# Substitutions in a minibinder against an HPt domain-containing protein

Target, an HPt domain-containing protein from Micrococcales: MDPAALQDLGVQLESPSVAKGFARDYAKMWDQRYNALASALDRRDQAGSLEAVLSLKTSSAMVGGVQLARLAGELEAAVRGGDMDRAGTLLGEVAESGSETVDELQYSYILWES

Starting minibinder: SVREMKRELRELIRRVKRLAKRVDSPRVREFYSFVSGSEFVLSDDIEYLSPHDLAYLIREARRAIQ

Structure prediction before any mutation:
Amino acid sequence: MDPAALQDLGVQLESPSVAKGFARDYAKMWDQRYNALASALDRRDQAGSLEAVLSLKTSSAMVGGVQLARLAGELEAAVRGGDMDRAGTLLGEVAESGSETVDELQYSYILWES
Amino acid sequence: SVREMKRELRELIRRVKRLAKRVDSPRVREFYSFVSGSEFVLSDDIEYLSPHDLAYLIREARRAIQ
Repeated sequence: MDPAALQDLGVQLESPSVAKGFARDYAKMWDQRYNALASALDRRDQAGSLEAVLSLKTSSAMVGGVQLARLAGELEAAVRGGDMDRAGTLLGEVAESGSETVDELQYSYILWES
Repeated sequence: SVREMKRELRELIRRVKRLAKRVDSPRVREFYSFVSGSEFVLSDDIEYLSPHDLAYLIREARRAIQ
């Protein structure tokens, strides 16, 4: 099967819901979101950390990652309070929960797309 | 700009909400249900969306209104 035929088949079969498309993009972007947060925390950039964690919290809630959104909220509070050691500990929990969330989304929403 | 994208998305959500009350469109209802069904997707939560997420939602809102 040539690549053009595969792409045409994907277009014909591709009719995801809004939620499914958002989840597909979320899974694709997870590493970038996590790395942006981790980098900002590593630099002790409080404003950048808040921006990254709030974006991660909001997007995680929208894909149904309730535990991940809750952990992000705890990390947000740690950053606002200046407790960067606790923020670093929470980052590890975010990584684990995020990996689980992405795995679930990829199984459920991105099964046949790239 | 990100500020303009947030303003546009808020306007599009208002239009989708009005359409969802008036017309029987599965795509309009689906988009509105998605953006209104999460407790984190209130008007203030739009402030925290990344440029990537904003672009996606704007694109889907426009498609729903067509």

All structures and binding effects here are predictions from modelled interfaces, not measurements.

## p.Ser38Ile/p.Ser50Asn

Q: If we introduce p.Ser38Ile/p.Ser50Asn, should we expect the binder to improve on the parent, meaning the best design so far?

A: No, expect a decline. In the binder's loop, Ser38 only grazes target Ala61 and Met62, while Ile38 packs against Met62. Asn50, like the serine, skims target Arg33 and Ser55, and binder Leu42 gains contact with target Thr58. The added packing does not explain the decline, and we keep the starting design.

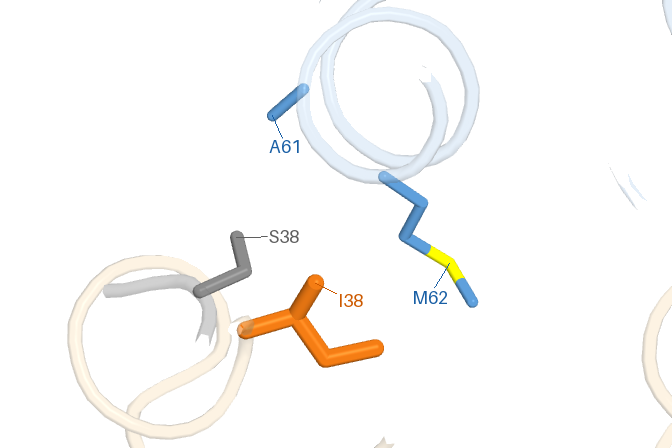
p.Ser38Ile near target Ala61 and Met62, with the old side chain gray, the new one orange and target residues blue. Each close-up shows one of several predicted models, with close polar atoms joined by dashes; the discussion ignores those that don't recur across predictions.

## p.Glu60Asp

Q: Should we expect p.Glu60Asp to boost binding?

A: No, a decline is predicted. Glu60, in the binder's third helix, rests on target Val18, which the shorter aspartate hardly reaches. Binder Tyr56 changes hydrogen-bond partners, and binder Asp53 comes near the like-charged target Asp25. Aspartate's short reach and weaker preference for helices may both contribute.

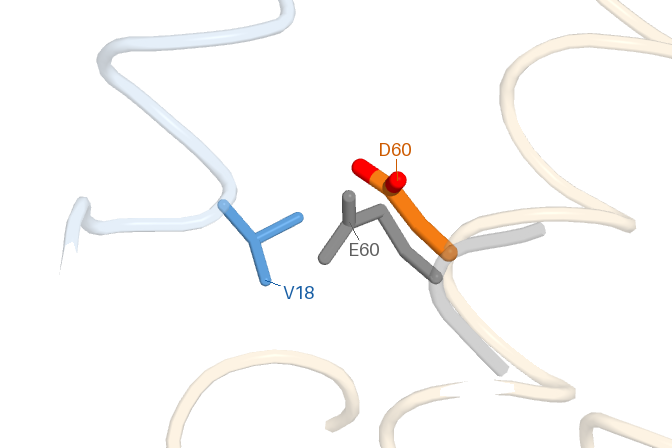
p.Glu60Asp beside target Val18.

## p.Ser38Arg/p.Val41Tyr

Q: Is p.Ser38Arg/p.Val41Tyr worse at binding the target than the parent?

A: Yes, it is predicted to be worse. Arg38 lies against target Met62, while loop position 41 makes no lasting contact as valine or tyrosine. Again, more contact at 38 accompanies a decline, though either substitution could be responsible.

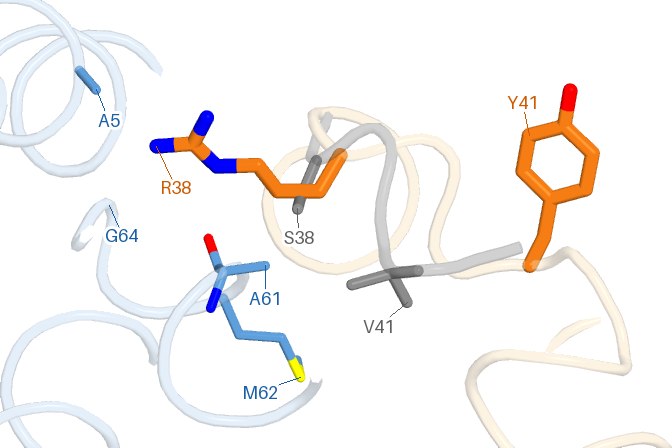
p.Ser38Arg/p.Val41Tyr near target Ala5, Ala61, Met62 and Gly64, with the parent laid onto the new pose.

## p.Ser38Lys/p.Ser50Val

Q: How would you describe the impact of p.Ser38Lys/p.Ser50Val on binding?

A: Negligible, by prediction. Lys38 gives up serine's faint contacts, and Val50 still only brushes target Arg33 and Ser55. A long side chain thus seems tolerable at 38, at least when it stays off the target. We keep the parent.

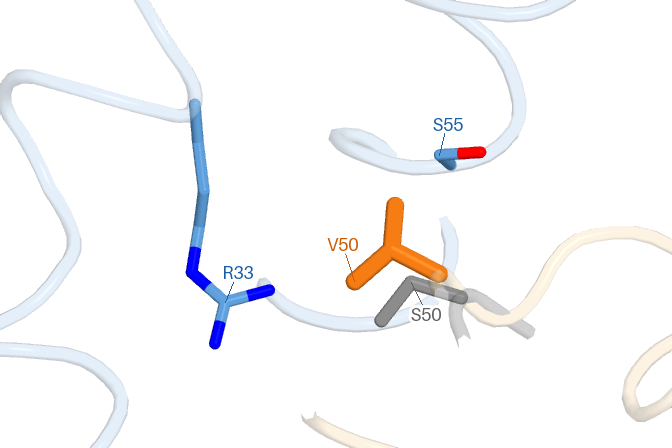
p.Ser50Val near target Arg33 and Ser55.

## p.Phe31Tyr/p.Ser38Ile

Q: If we introduce p.Phe31Tyr/p.Ser38Ile, should we expect an improvement?

A: No, expect a decline. Phe31, in the binder's second helix, packs on target Val18, but the more polar tyrosine loses that contact. Ile38 and binder Leu49 now meet target Met62, and binder Leu42 meets target Thr58. Losing Val18 may hurt, but Ile38 has appeared in a weaker design before, so we cannot single out Tyr31.

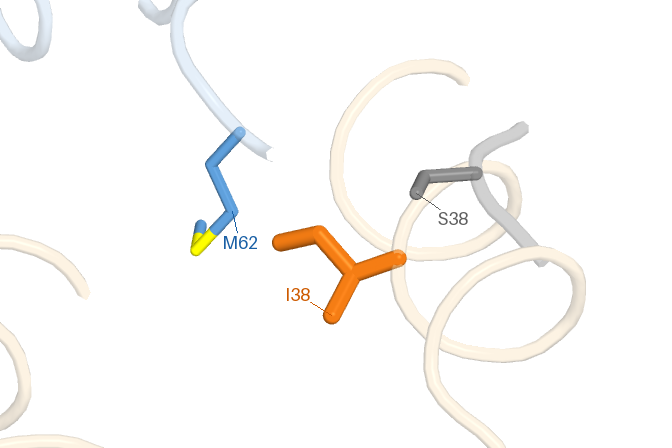
p.Ser38Ile beside target Met62, with the parent laid onto the new pose.

## p.Ser38Asn/p.Leu57Trp

Q: Should we expect p.Ser38Asn/p.Leu57Trp to boost binding?

A: No, expect a large decline. In the parent, Ser38 is peripheral, while Leu57 in the third helix sits against target Phe22 and Met62. The variant has no reliable pose. Tryptophan may be too bulky for that hydrophobic patch, although Asn38 could share the blame.

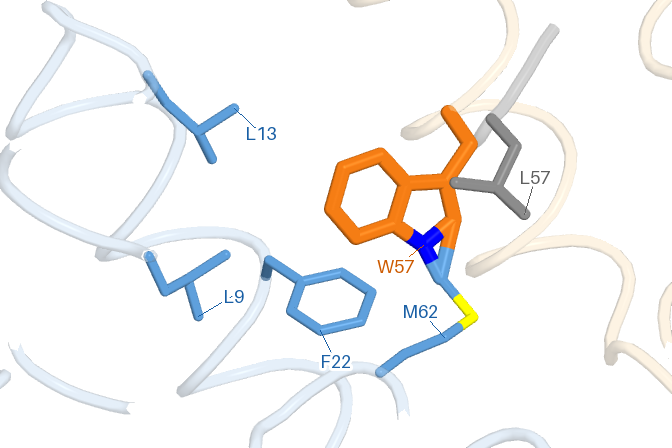
p.Leu57Trp near target Leu9, Leu13, Phe22 and Met62.

## p.His52Tyr

Q: Does p.His52Tyr bind worse than the parent?

A: Yes, it is predicted to. Tyrosine touches target Asp25 and Met29 just as histidine does from the third helix, but the binder's pose shifts. Perhaps the larger ring fits only if the binder moves; the contacts alone do not settle it.

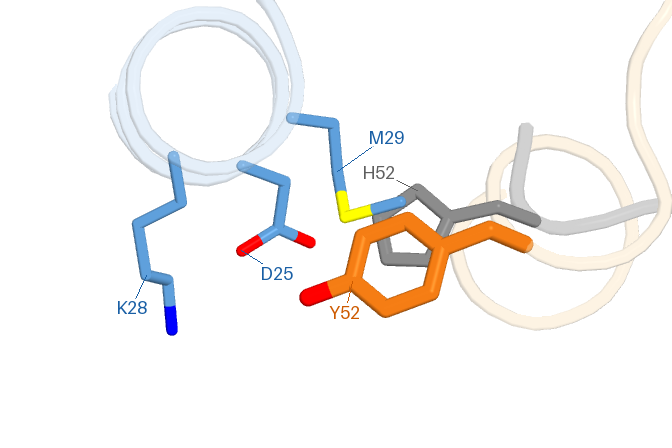
p.His52Tyr near target Asp25, Lys28 and Met29.

## p.Val41Thr

Q: How would you describe the impact of p.Val41Thr?

A: Negligible, most likely, in the modelled complex. Threonine is a polar residue of valine's shape, and neither holds a contact with the target from this loop position. The parent stays.

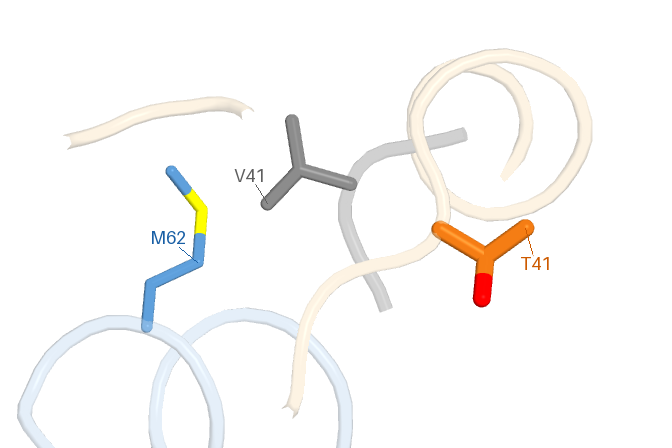
p.Val41Thr with target Met62.

## p.Phe34Ser/p.Leu49Thr

Q: If we introduce p.Phe34Ser/p.Leu49Thr, should we expect the binder to improve?

A: No, expect a steep decline. From the second helix, the parent's Phe34 covers target Val18, Ala19, Phe22 and Met62, while its loop residue Leu49 leans on target Thr58. With both smaller and polar, the binder cannot be placed with confidence. Lost hydrophobic packing is the likely cause, though we cannot divide it between them.

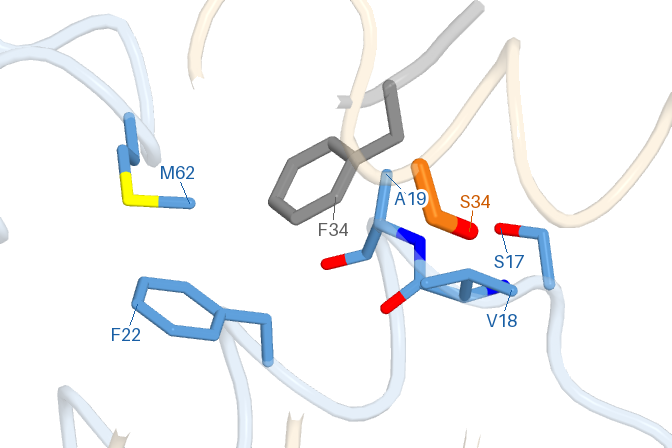
p.Phe34Ser near target Ser17, Val18, Ala19, Phe22 and Met62, with the variant laid onto the parent's pose.

## p.Glu30Tyr/p.Leu57Val

Q: Should we expect p.Glu30Tyr/p.Leu57Val to boost binding?

A: No, a large decline is predicted, with no dependable pose. The parent's Glu30, in the second helix, hydrogen-bonds to target Ser17 and the backbone of Val18. Tyrosine lacks its carboxylate, and valine at 57 may fall short of target Phe22 and Met62. Either loss could be decisive.

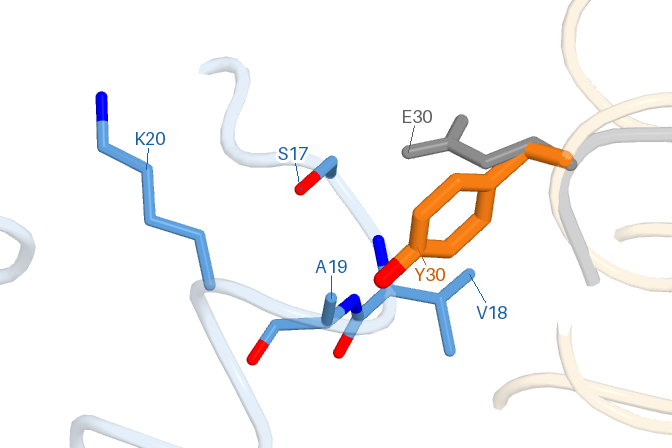
p.Glu30Tyr near target Ser17, Val18, Ala19 and Lys20, with the variant laid onto the parent's pose.

## p.Asp53Gln

Q: Is p.Asp53Gln worse at binding than the parent?

A: Yes, it is predicted to be far worse. Asp53, in the third helix, packs against target Phe22 and forms a salt bridge with target Arg33. Glutamine is longer and neutral, and the pose becomes uncertain. This lone substitution suggests that the charge pair anchors the binder.

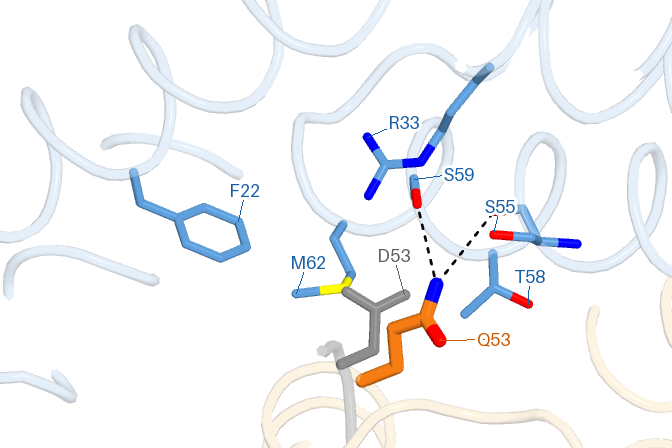
p.Asp53Gln near target Phe22, Arg33, Ser55, Thr58, Ser59 and Met62.

## p.Ser38Tyr

Q: How would you describe the impact of p.Ser38Tyr?

A: Negative, by prediction. Where serine makes only glancing contact, tyrosine packs on target Ala61 and Met62 and hydrogen-bonds to the Met62 backbone. Those gains do not explain the result. As with isoleucine and arginine, pressing on Met62 from here may disturb the fit elsewhere.

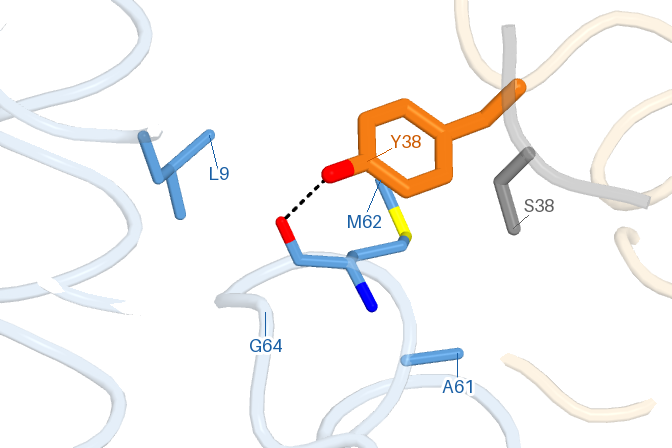
p.Ser38Tyr near target Leu9, Ala61, Met62 and Gly64.

## p.Ser50Ala

Q: If we introduce p.Ser50Ala, should we expect an improvement?

A: No, expect no meaningful change. Alanine loses the faint touch on target Arg33 and keeps that on Ser55. The serine hydroxyl appears dispensable, and the starting design remains our parent.

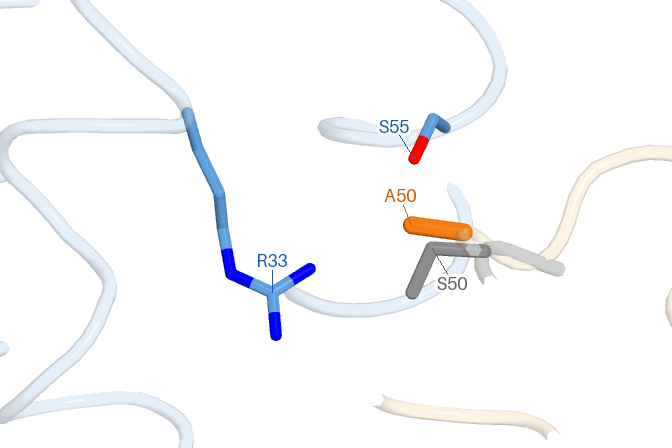
p.Ser50Ala near target Arg33 and Ser55.

## p.Asp44Pro/p.His52Arg

Q: Should we expect p.Asp44Pro/p.His52Arg to boost binding?

A: Yes, a boost is predicted. Arg52 keeps histidine's packing on target Asp25 and Met29 and adds a salt bridge to Asp25. That may outweigh its closeness to positive target Lys28, and that of binder Asp53 to negative Asp25. Position 44 has no steady contact before or after, but proline could stiffen the loop, so neither substitution gets sole credit. This design becomes the parent.

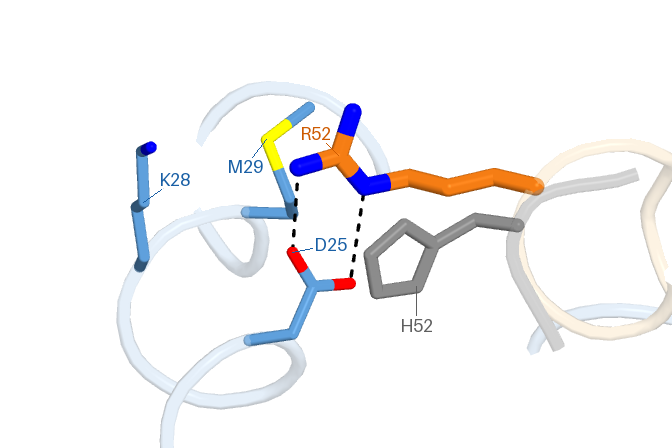
p.His52Arg near target Asp25, Lys28 and Met29.

## p.Glu60Pro

Q: Does p.Glu60Pro bind worse than the new parent?

A: Yes, it is predicted to be much worse. Proline still packs on target Val18, but binder Glu30 loses its packing on target Ser17, and binder Tyr56 its hydrogen bond to the Val18 backbone. Proline lacks the amide hydrogen a helix needs, so it probably distorts the third helix.

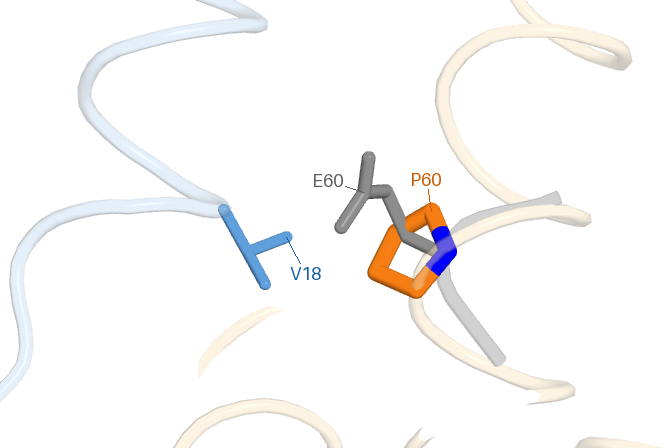
p.Glu60Pro beside target Val18.

## p.Leu49Val/p.Glu60Leu

Q: How would you describe the impact of p.Leu49Val/p.Glu60Leu?

A: Strongly negative, by prediction, with no trustworthy pose. Valine shortens the side chain that reaches target Thr58, and leucine removes the charge beside target Val18. Leucine suits helices, so helix disruption is an unlikely explanation here, and we cannot tell which substitution does the harm.

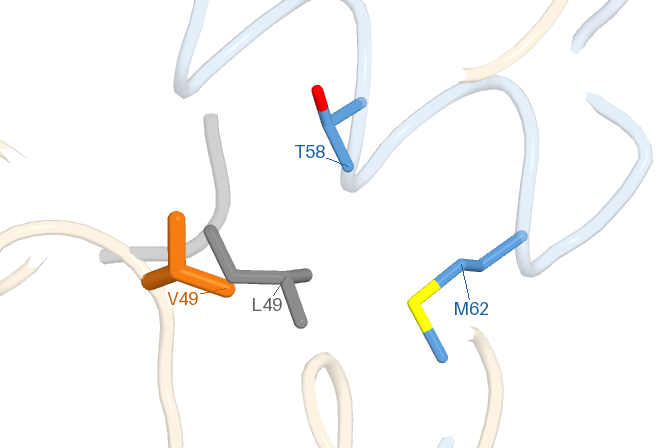
p.Leu49Val near target Thr58 and Met62.

## p.Tyr56Phe

Q: If we introduce p.Tyr56Phe, should we expect an improvement?

A: No, expect about the same binding. This third-helix residue loses its hydrogen bonds to the backbone of target Val18 and Phe22, yet its ring still lies on Gly21 and Phe22. The ring seems to matter more than the hydroxyl. The parent keeps Tyr56.

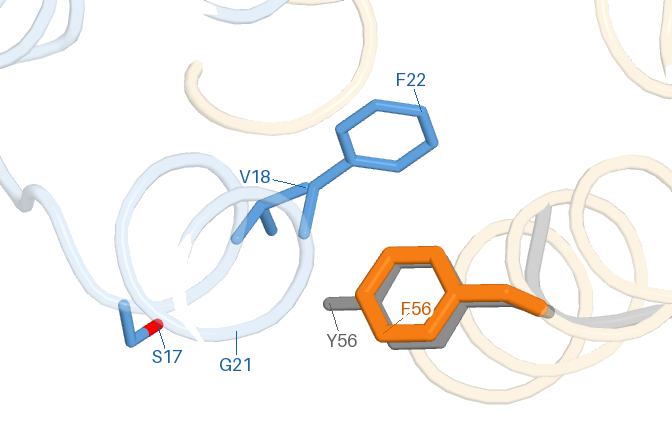
p.Tyr56Phe near target Ser17, Val18, Gly21 and Phe22.

## p.Glu30Asp

Q: Should we expect p.Glu30Asp to boost binding?

A: Yes, a boost is expected. Aspartate gives up glutamate's contact with target Ser15 and its hydrogen bonds to Ser17, but still packs on Ser17 and Val18 and bonds to the Val18 backbone. Binder Tyr56 also gains packing on Val18. Perhaps the shorter, less flexible side chain holds its carboxylate more neatly where the target's loop enters a helix. We carry it forward.

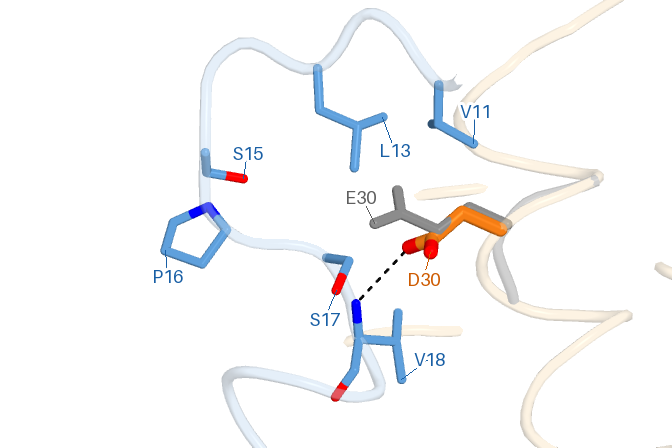
p.Glu30Asp near target Val11, Leu13, Ser15, Pro16, Ser17 and Val18.

## What the target wants

The best design carries p.Glu30Asp/p.Asp44Pro/p.His52Arg and is predicted to bind far better than the start. In its confidently modelled interface, binder Pro44 also packs on target Met62, and binder Arg27 hydrogen-bonds to target Ser15.

Final minibinder: SVREMKRELRELIRRVKRLAKRVDSPRVRDFYSFVSGSEFVLSPDIEYLSPRDLAYLIREARRAIQ

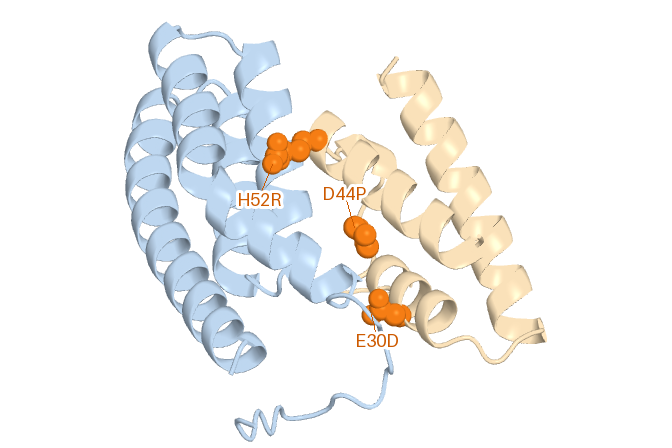
The final complex, with the target pale blue, the binder pale orange and the side chains that differ from the start as orange spheres.

The predictions favor hydrophobic cover for target Val18, Phe22 and Met62, with binder Phe34 at its center, Phe31 alongside and an aromatic ring at 56. They also favor keeping leucine at binder positions 49 and 57, though these, like 31 and 34, were changed only in pairs.

Around that patch, they favor carefully placed charges on the binder: Asp53 for target Arg33, Arg52 for target Asp25 (tested together with Pro44), a short carboxylate at 30 for the Val18 backbone, and glutamate at 60. Binder positions 41 and 50 tolerate modest changes.

The predictions disfavor neutral glutamine at 53, tyrosine at 52, aspartate or proline at 60, and bulky side chains that press on target Met62 from 38. On this surface, more contact does not by itself mean better predicted binding.